Side-chain changes in a minibinder against a Rhodobacterales polyketide cyclase family protein

The target is a polyketide cyclase / dehydrase and lipid transport protein from Rhodobacterales.

Target sequence: MEFATSDDIEAPIEHVFDQVTDFATFERSIMRRGGDVERIAGGDAAVVGTKWHVKFLLRGAERSVNAEIGEVNKPTGLTIEITSKSADATMLIELIALSRARTRLNCKFVAKAKTIAAKVMFQSVRFSRQKSQAHFKSIVSGFAKDVETRYRG

Starting binder: NSESEAARSARGSMSFLFRLLRLPVLYLDGPVEAAKKIKKKGKLSKKELKKAMAAELEKELEELEAEEAEE

Co-folded model of the target and the binder:
Amino acid sequence: MEFATSDDIEAPIEHVFDQVTDFATFERSIMRRGGDVERIAGGDAAVVGTKWHVKFLLRGAERSVNAEIGEVNKPTGLTIEITSKSADATMLIELIALSRARTRLNCKFVAKAKTIAAKVMFQSVRFSRQKSQAHFKSIVSGFAKDVETRYRG
Amino acid sequence: NSESEAARSARGSMSFLFRLLRLPVLYLDGPVEAAKKIKKKGKLSKKELKKAMAAELEKELEELEAEEAEE
Repeated sequence: MEFATSDDIEAPIEHVFDQVTDFATFERSIMRRGGDVERIAGGDAAVVGTKWHVKFLLRGAERSVNAEIGEVNKPTGLTIEITSKSADATMLIELIALSRARTRLNCKFVAKAKTIAAKVMFQSVRFSRQKSQAHFKSIVSGFAKDVETRYRG
Repeated sequence: NSESEAARSARGSMSFLFRLLRLPVLYLDGPVEAAKKIKKKGKLSKKELKKAMAAELEKELEELEAEEAEE
């Protein structure tokens, strides 16, 4: 399973990268929504190898993931490795400086089932990939607008 | 009581990273769990199972979008 989208952000690449790696806001967002977040590896100054165990509610069920910051090429990109109950996923984030005040954000989500049963379920299902792609695109577009709003000051 | 855009963003806006971390659960774990429950309940054909899983994913996305919009 693979989704990709691109969005242009009216902000410098260094600012966009700082917004992507704003771990304090990430942790706060989880706690405010009744979740739990534990940083189990990495320090505040280091981006590579930062690792969390995250618990959150989705439709009344408690869910958990492990997330790890992988490859980092500051300020042009990073990867996030995400492990859930049924999936291993990689989020690839690429930033391209279009100008000093404009950045292209490329995001790619790649996920595969951890179990044979989950793999069979996905291979046998032709449900709407269009809705999932639209949802993925909306997440990235929403972030792009938020980053622009915060930068313009 | 009206809220400023900044106050609403600080309180209700979900972090980009948090939104991204939930995607494997939304796109894989959820549908797999739903399919297992549906398969347990009945004798659905493969085509009916596929349709039910797609409907469940759509329902999950709609509820998430509604939850995000209420903030």

All structures and outcomes here come from a computational model, and none has been tested experimentally.

The first mutant of the binder is p.Glu5Val/p.Phe18Asn/p.Pro24Ala/p.Glu63Asn. Glu5 has no stable partner, Phe18 lies against target Phe26, Ile30 and Phe56, Pro24 meets target Ile82, Ala89 and Phe109, and Glu63 pairs with target Arg59. Predicted affinity barely moves, so the start remains the working design. Asn18 gives up Phe56 but hydrogen-bonds to target Ser29, which may offset the losses. Ala24 keeps only Phe109, and Asn63 touches Arg59 without a salt bridge.

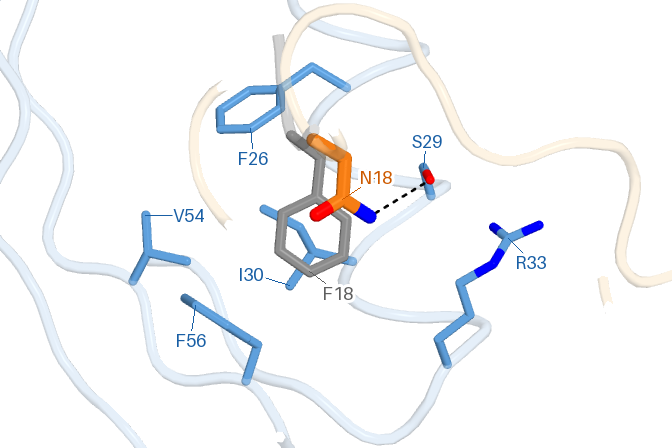
p.Phe18Asn near target Phe26, Ser29 and Phe56, with the old side chain gray, the new one orange and target residues blue. Dashes in these pictures mark polar contacts in a single prediction; the discussion ignores those that don't recur across predictions.

Next comes p.Leu20Ala/p.Arg22Lys/p.Glu33His/p.Glu56Lys. In the binder's second helix, Leu20 touches target Met91, Arg22 rests on target Phe56 and Glu33 only grazes the target. In its third, Glu56 forms a salt bridge with target Arg59. The set is expected to hurt badly and is dropped. No reliable binding pose emerges, so lost hydrophobic bulk and charge reversal are only suspects.

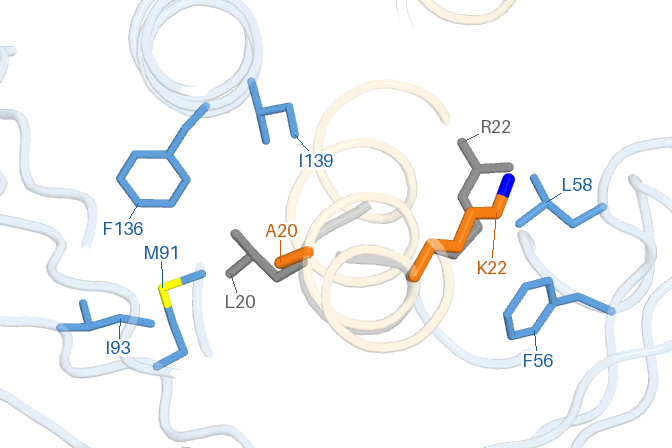
p.Leu20Ala/p.Arg22Lys with target Phe56, Met91 and Ile139.

In p.Leu28Met/p.Lys50Met, the original leucine contacts target Met1, Ala87 and Phe122, and the lysine target Ser124. No real effect on affinity is expected, and neither change is kept. Met28 retains only Ala87, while Met50 adds target Gln123 and Phe127, so gains and losses may cancel.

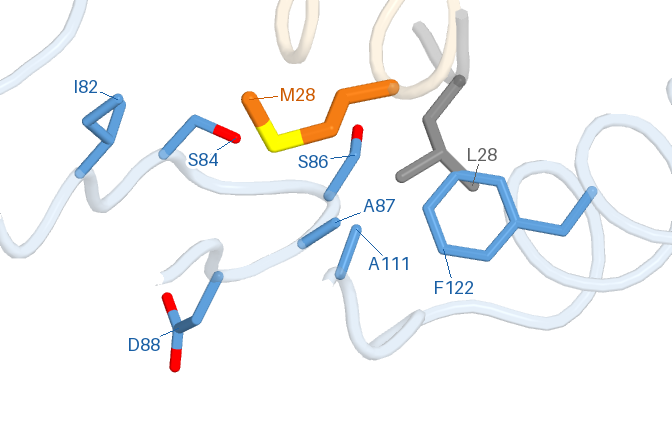
p.Leu28Met with target Ile82, Ala87 and Phe122.

The mutant p.Lys50Gln/p.Leu61His replaces that same lysine and a third-helix leucine lying on target Lys131 and His135. Predicted affinity rises, and this becomes the working design. Gln50 hydrogen-bonds to target Gln123 and Arg126, and His61 to target Ser132 and His135. This polar stretch seems to suit side chains that both pack and hydrogen-bond, though neither change is tested alone.

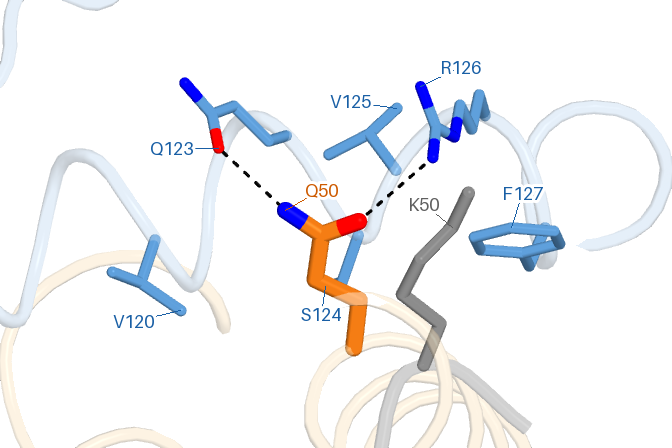
p.Lys50Gln with target Gln123, Ser124, Arg126 and Phe127.

Then comes p.Phe16Leu/p.Phe18Leu/p.Glu63Lys/p.Leu64Val. Phe16 sits among target Val20, Ile139, Val140 and Phe143, Phe18 by target Phe26 and Phe56, Glu63 at target Arg59, and Leu64 on target Leu58 and His135. These changes are predicted to destabilize the complex greatly and are discarded. The binder cannot be placed with confidence, but smaller hydrophobic residues might underfill the site, and lysine might repel Arg59.

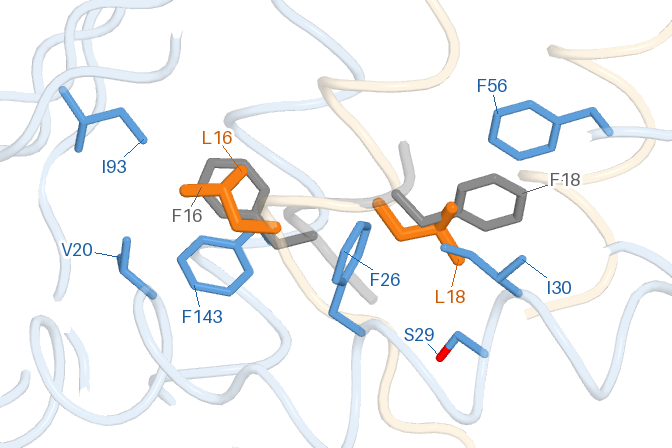
p.Phe16Leu/p.Phe18Leu with target Val20, Phe26, Phe56 and Phe143.

With p.Met14Gln/p.Glu56Lys, the binder gives up a loop methionine resting on target Arg33 and a glutamate paired with target Arg59. This is expected to reduce affinity, so the working design stands. Gln14 merely brushes the target and Lys56 finds no lasting partner; either loss could be responsible.

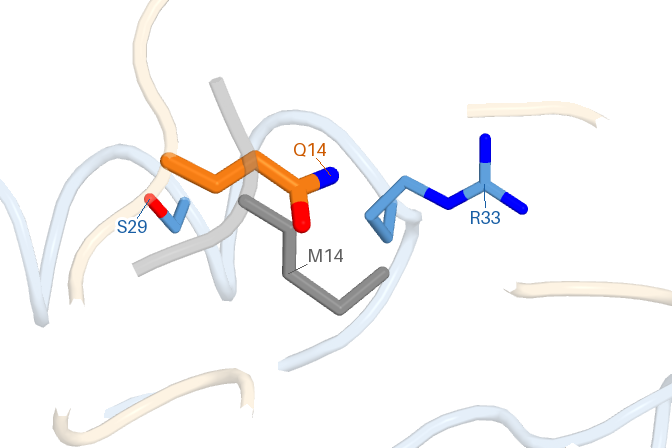
p.Met14Gln with target Ser29 and Arg33.

In p.Arg22Tyr/p.Leu23Tyr/p.Gln50Phe/p.Leu64Tyr, every new residue is aromatic. Beforehand, Arg22 touches target Phe56, Leu23 target Phe109, His135, Phe136 and Ile139, Gln50 target Gln123 and Arg126, and Leu64 target Leu58 and His135. Predicted affinity falls sharply, and the mutant is set aside. Without a trustworthy pose, crowding and the loss of Gln50's hydrogen bonds remain guesses.

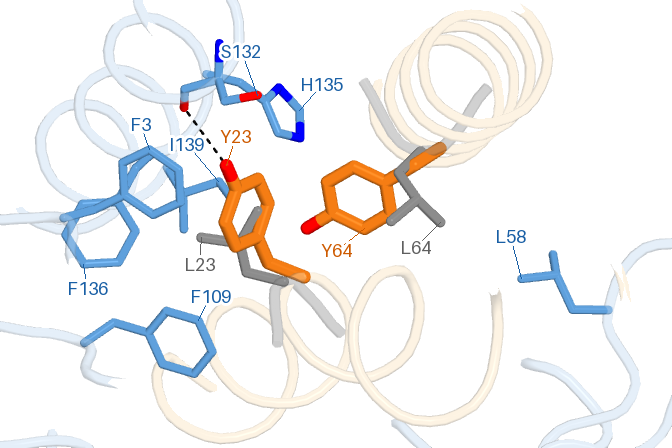
p.Leu23Tyr/p.Leu64Tyr with target Leu58, Phe109 and His135.

The mutant p.Leu23Tyr/p.Tyr27His changes that leucine again, along with a tyrosine that touches target Met1, Phe109, Phe122 and Val125 and hydrogen-bonds to target Ser132. The pair is expected to enhance affinity and is carried forward. Tyr23 keeps the leucine's partners, adds target Phe3 and bonds to the backbone of Ser132. His27 lies elsewhere, against target Phe56, Arg63 and Val65. A ring with a polar tip plausibly suits position 23, though the credit cannot be divided. Evidently a poor group result need not condemn each change in it.

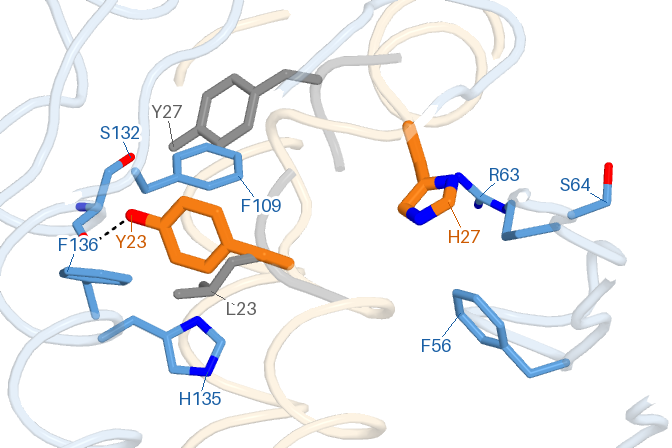
p.Leu23Tyr/p.Tyr27His with target Phe56, Arg63, Phe109 and Ser132.

Next is p.Ser15Asn/p.Tyr23His/p.Glu56Arg/p.Glu58Asp. Besides that new tyrosine, it alters Ser15 at target Phe26 and Ser29, Glu56 at target Arg59, and Glu58 at target Ser128 and Lys131. It is expected to hurt and is not adopted. Asn15 behaves like the serine, while His23 keeps the bond to target Ser132 but loses target Phe3, Phe109 and Ile139. Arg56 loses the salt bridge and Asp58 a hydrogen bond to Ser128, so several causes are plausible.

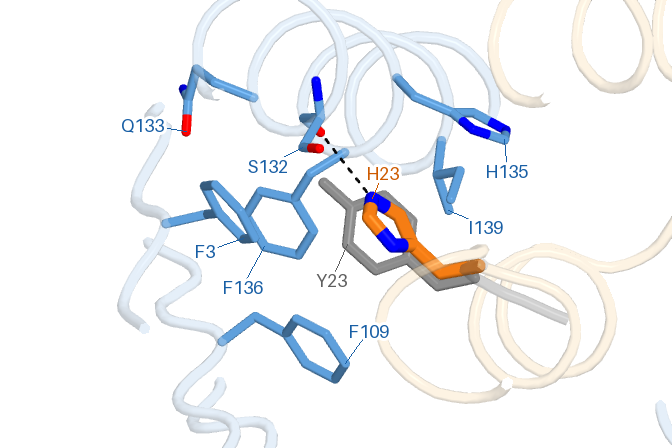
p.Tyr23His with target Phe3, Phe109, Ser132 and Ile139.

In p.Ser13Arg/p.Pro24Ala, the outgoing loop serine hydrogen-bonds to target Arg150, and the proline now only skims target His135. Predicted affinity holds level, leaving the working design unchanged. Ala24 reaches target Phe109. Arg13 forms a salt bridge with target Asp146 but also approaches the positive Arg150, which may cancel the benefit.

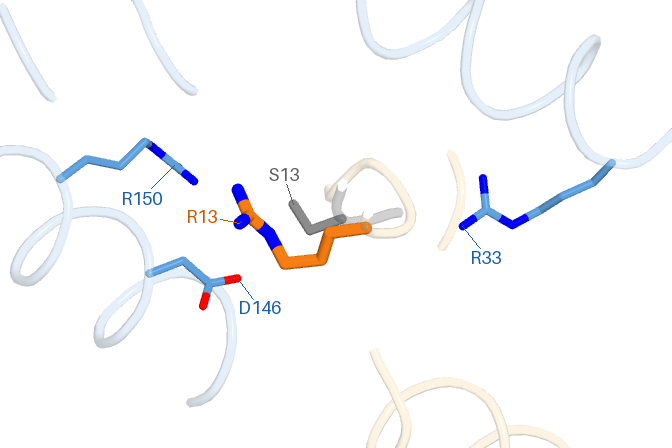
p.Ser13Arg with target Arg33, Asp146 and Arg150.

The changes in p.Ala10Ser/p.Glu68Arg lie near opposite ends of the binder, where Ala10 grazes target Arg32 and Glu68 hydrogen-bonds to target His135. They are expected to reduce affinity greatly and are rejected. Ser10 settles against Arg32, Arg68 loses the His135 bond, and the backbone of binder Gly12 lets go of target Arg33. Those bonds may matter, but the contacts hardly explain so large an effect.

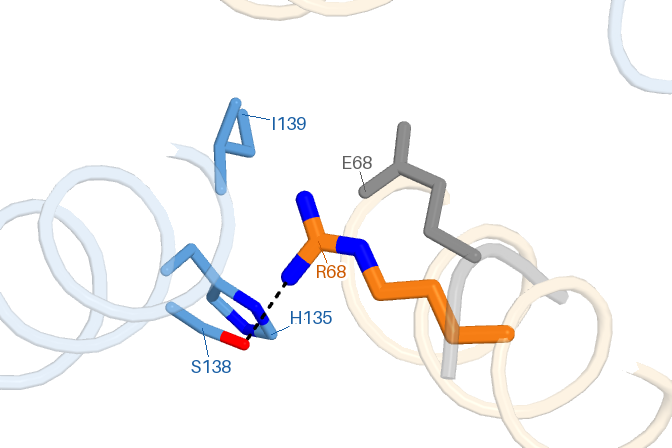
p.Glu68Arg with target His135, Ser138 and Ile139.

The mutant p.Met14Glu/p.Glu63Gln replaces the methionine on target Arg33 and a glutamate paired with target Arg59. Predicted affinity falls steeply, so neither change stays. Glu14 does form a salt bridge with Arg33, and Gln63 hydrogen-bonds to Arg59, but binder Gly12 again loses its bond to Arg33. Since an amide at 63 is tolerated in the first mutant, a disturbed loop seems the likelier cause.

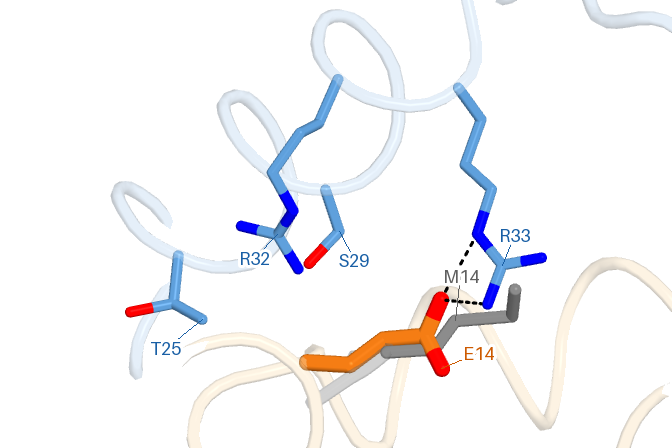
p.Met14Glu with target Ser29, Arg32 and Arg33.

In p.Ser13Arg/p.Pro24Ala/p.His27Phe/p.Asp29Glu, an earlier pair joins changes to His27, which lies on target Phe56, Arg63 and Val65, and Asp29, which scarcely reaches target Lys85 and Ser86. The combination is predicted to stabilize the complex and becomes the working design. Phe27 nestles among target Met1, Phe3, Phe109 and Val125, while Glu29 meets Arg63 and bonds to the backbone of target Ser64. Because the earlier pair is neutral by itself, the gain probably depends on the hydrophobic ring, the longer acid or both.

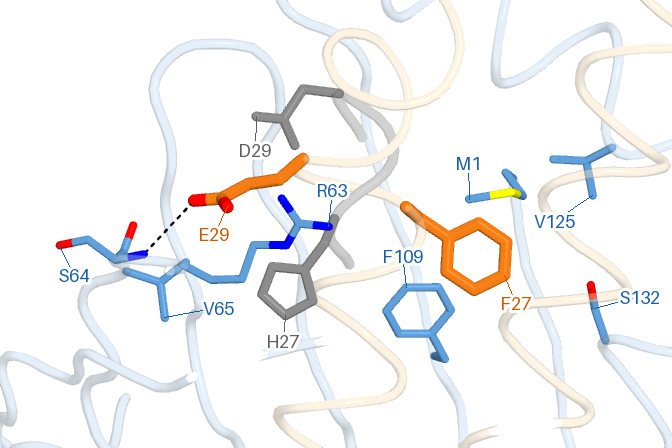
p.His27Phe/p.Asp29Glu with target Met1, Arg63, Ser64 and Phe109, the old binder overlaid on the new pose.

Next comes p.Leu21Gly/p.Lys51Ile/p.His61Tyr/p.Glu65Ser. Leu21 is surrounded by target Phe26, Val54, Phe56, Val65 and Ile82. Lys51 touches target Phe127, His61 bonds to target Ser132 and His135, and Glu65 pairs with target Lys131. This mutant is expected to hurt severely and is abandoned. Gly21, Ile51 and Ser65 make little or no contact, and Tyr61 loses the His135 hydrogen bond. Glycine both empties a hydrophobic site and tends to weaken helices, making it a strong but unproven suspect.

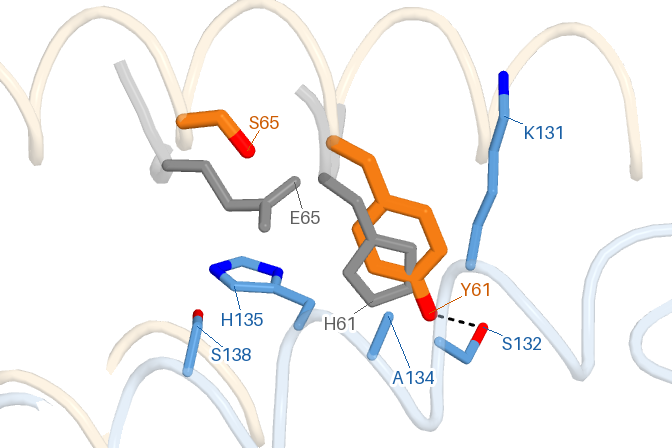
p.His61Tyr/p.Glu65Ser with target Lys131, Ser132 and His135.

With p.Leu21Ile/p.Val32Pro, the same leucine changes alongside a valine that has no regular target contact. Predicted affinity is about the same, and the working design is retained. Ile21 touches target Phe26 and Ala67, while Pro32 hardly meets the target. A similarly sized hydrophobic residue appears sufficient at 21.

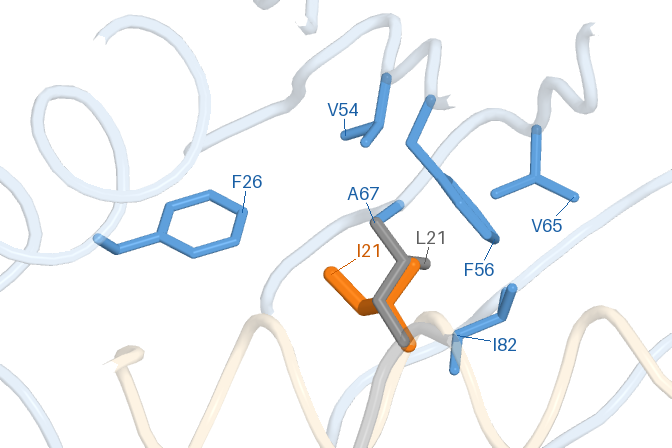
p.Leu21Ile with target Phe26, Phe56, Ala67 and Ile82.

In p.Ala10Glu/p.Arg13Trp/p.Phe27Ile/p.Glu29Gln, Ala10 starts near target Arg32, Arg13 bonds through its backbone to target Ser29, Phe27 occupies its hydrophobic patch, and Glu29 meets target Arg63 and Ser64. The set is expected neither to help nor to hurt and is not kept. Glu10's backbone bonds to Arg32, Trp13 adds target Asp146, Ile27 retains target Met1 and Phe109, and Gln29 keeps the Ser64 bond. The new contacts may balance the thinner packing.

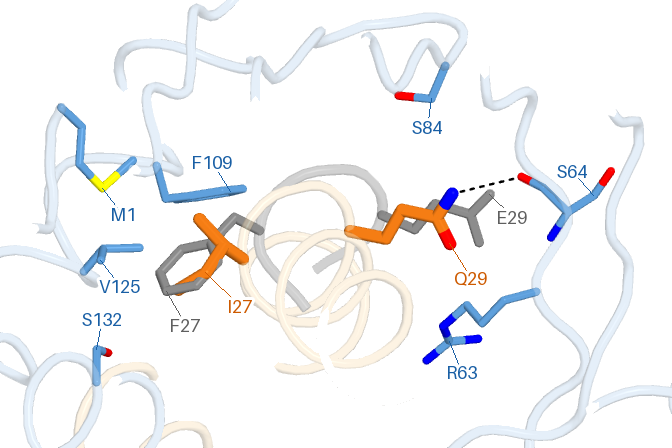
p.Phe27Ile/p.Glu29Gln with target Met1, Arg63, Ser64 and Phe109.

The best design overall is p.Ser13Arg/p.Leu23Tyr/p.Pro24Ala/p.Tyr27Phe/p.Asp29Glu/p.Lys50Gln/p.Leu61His relative to the start, with a confidently modelled interface and far higher predicted affinity.

Final binder: NSESEAARSARGRMSFLFRLLRYAVLFLEGPVEAAKKIKKKGKLSKKELQKAMAAELEKEHEELEAEEAEE

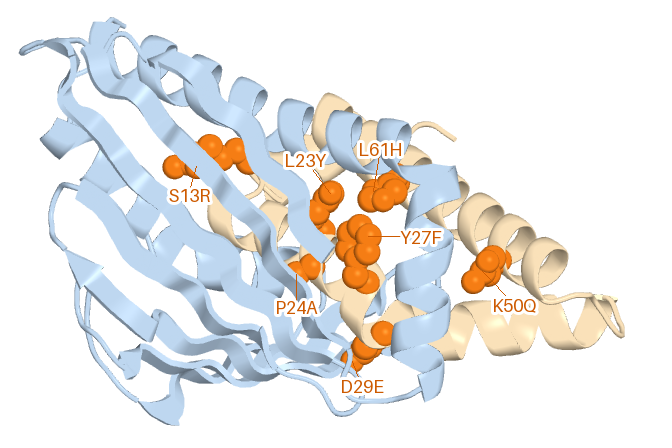
The whole final complex, with the target pale blue, the binder pale orange and side chains that differ from the start as orange spheres.

The predictions favor a binder whose second helix presents a large hydrophobic face, built on Phe16, Leu17, Phe18, Leu20 and leucine or isoleucine at 21. They favor tyrosine at 23, combining aromatic packing with a bond to target Ser132, a hydrophobic residue at 27, and glutamate or glutamine at 29 to reach target Ser64. On the third helix they prefer polar partners: Gln50 for target Gln123 and Arg126, His61 for target Ser132 and His135, and glutamates facing target Arg59, Lys131 and His135.

Mutants fare worse in the predictions when they put positive charge at binder position 56, 63 or 68, make Met14 polar, shrink Phe16, Leu20, Leu21 or Tyr23, or add many aromatic rings at once. Losing the backbone bond from binder Gly12 to target Arg33 also repeatedly accompanies large predicted drops. All of these changes come in groups, so they are patterns to avoid rather than proven individual effects.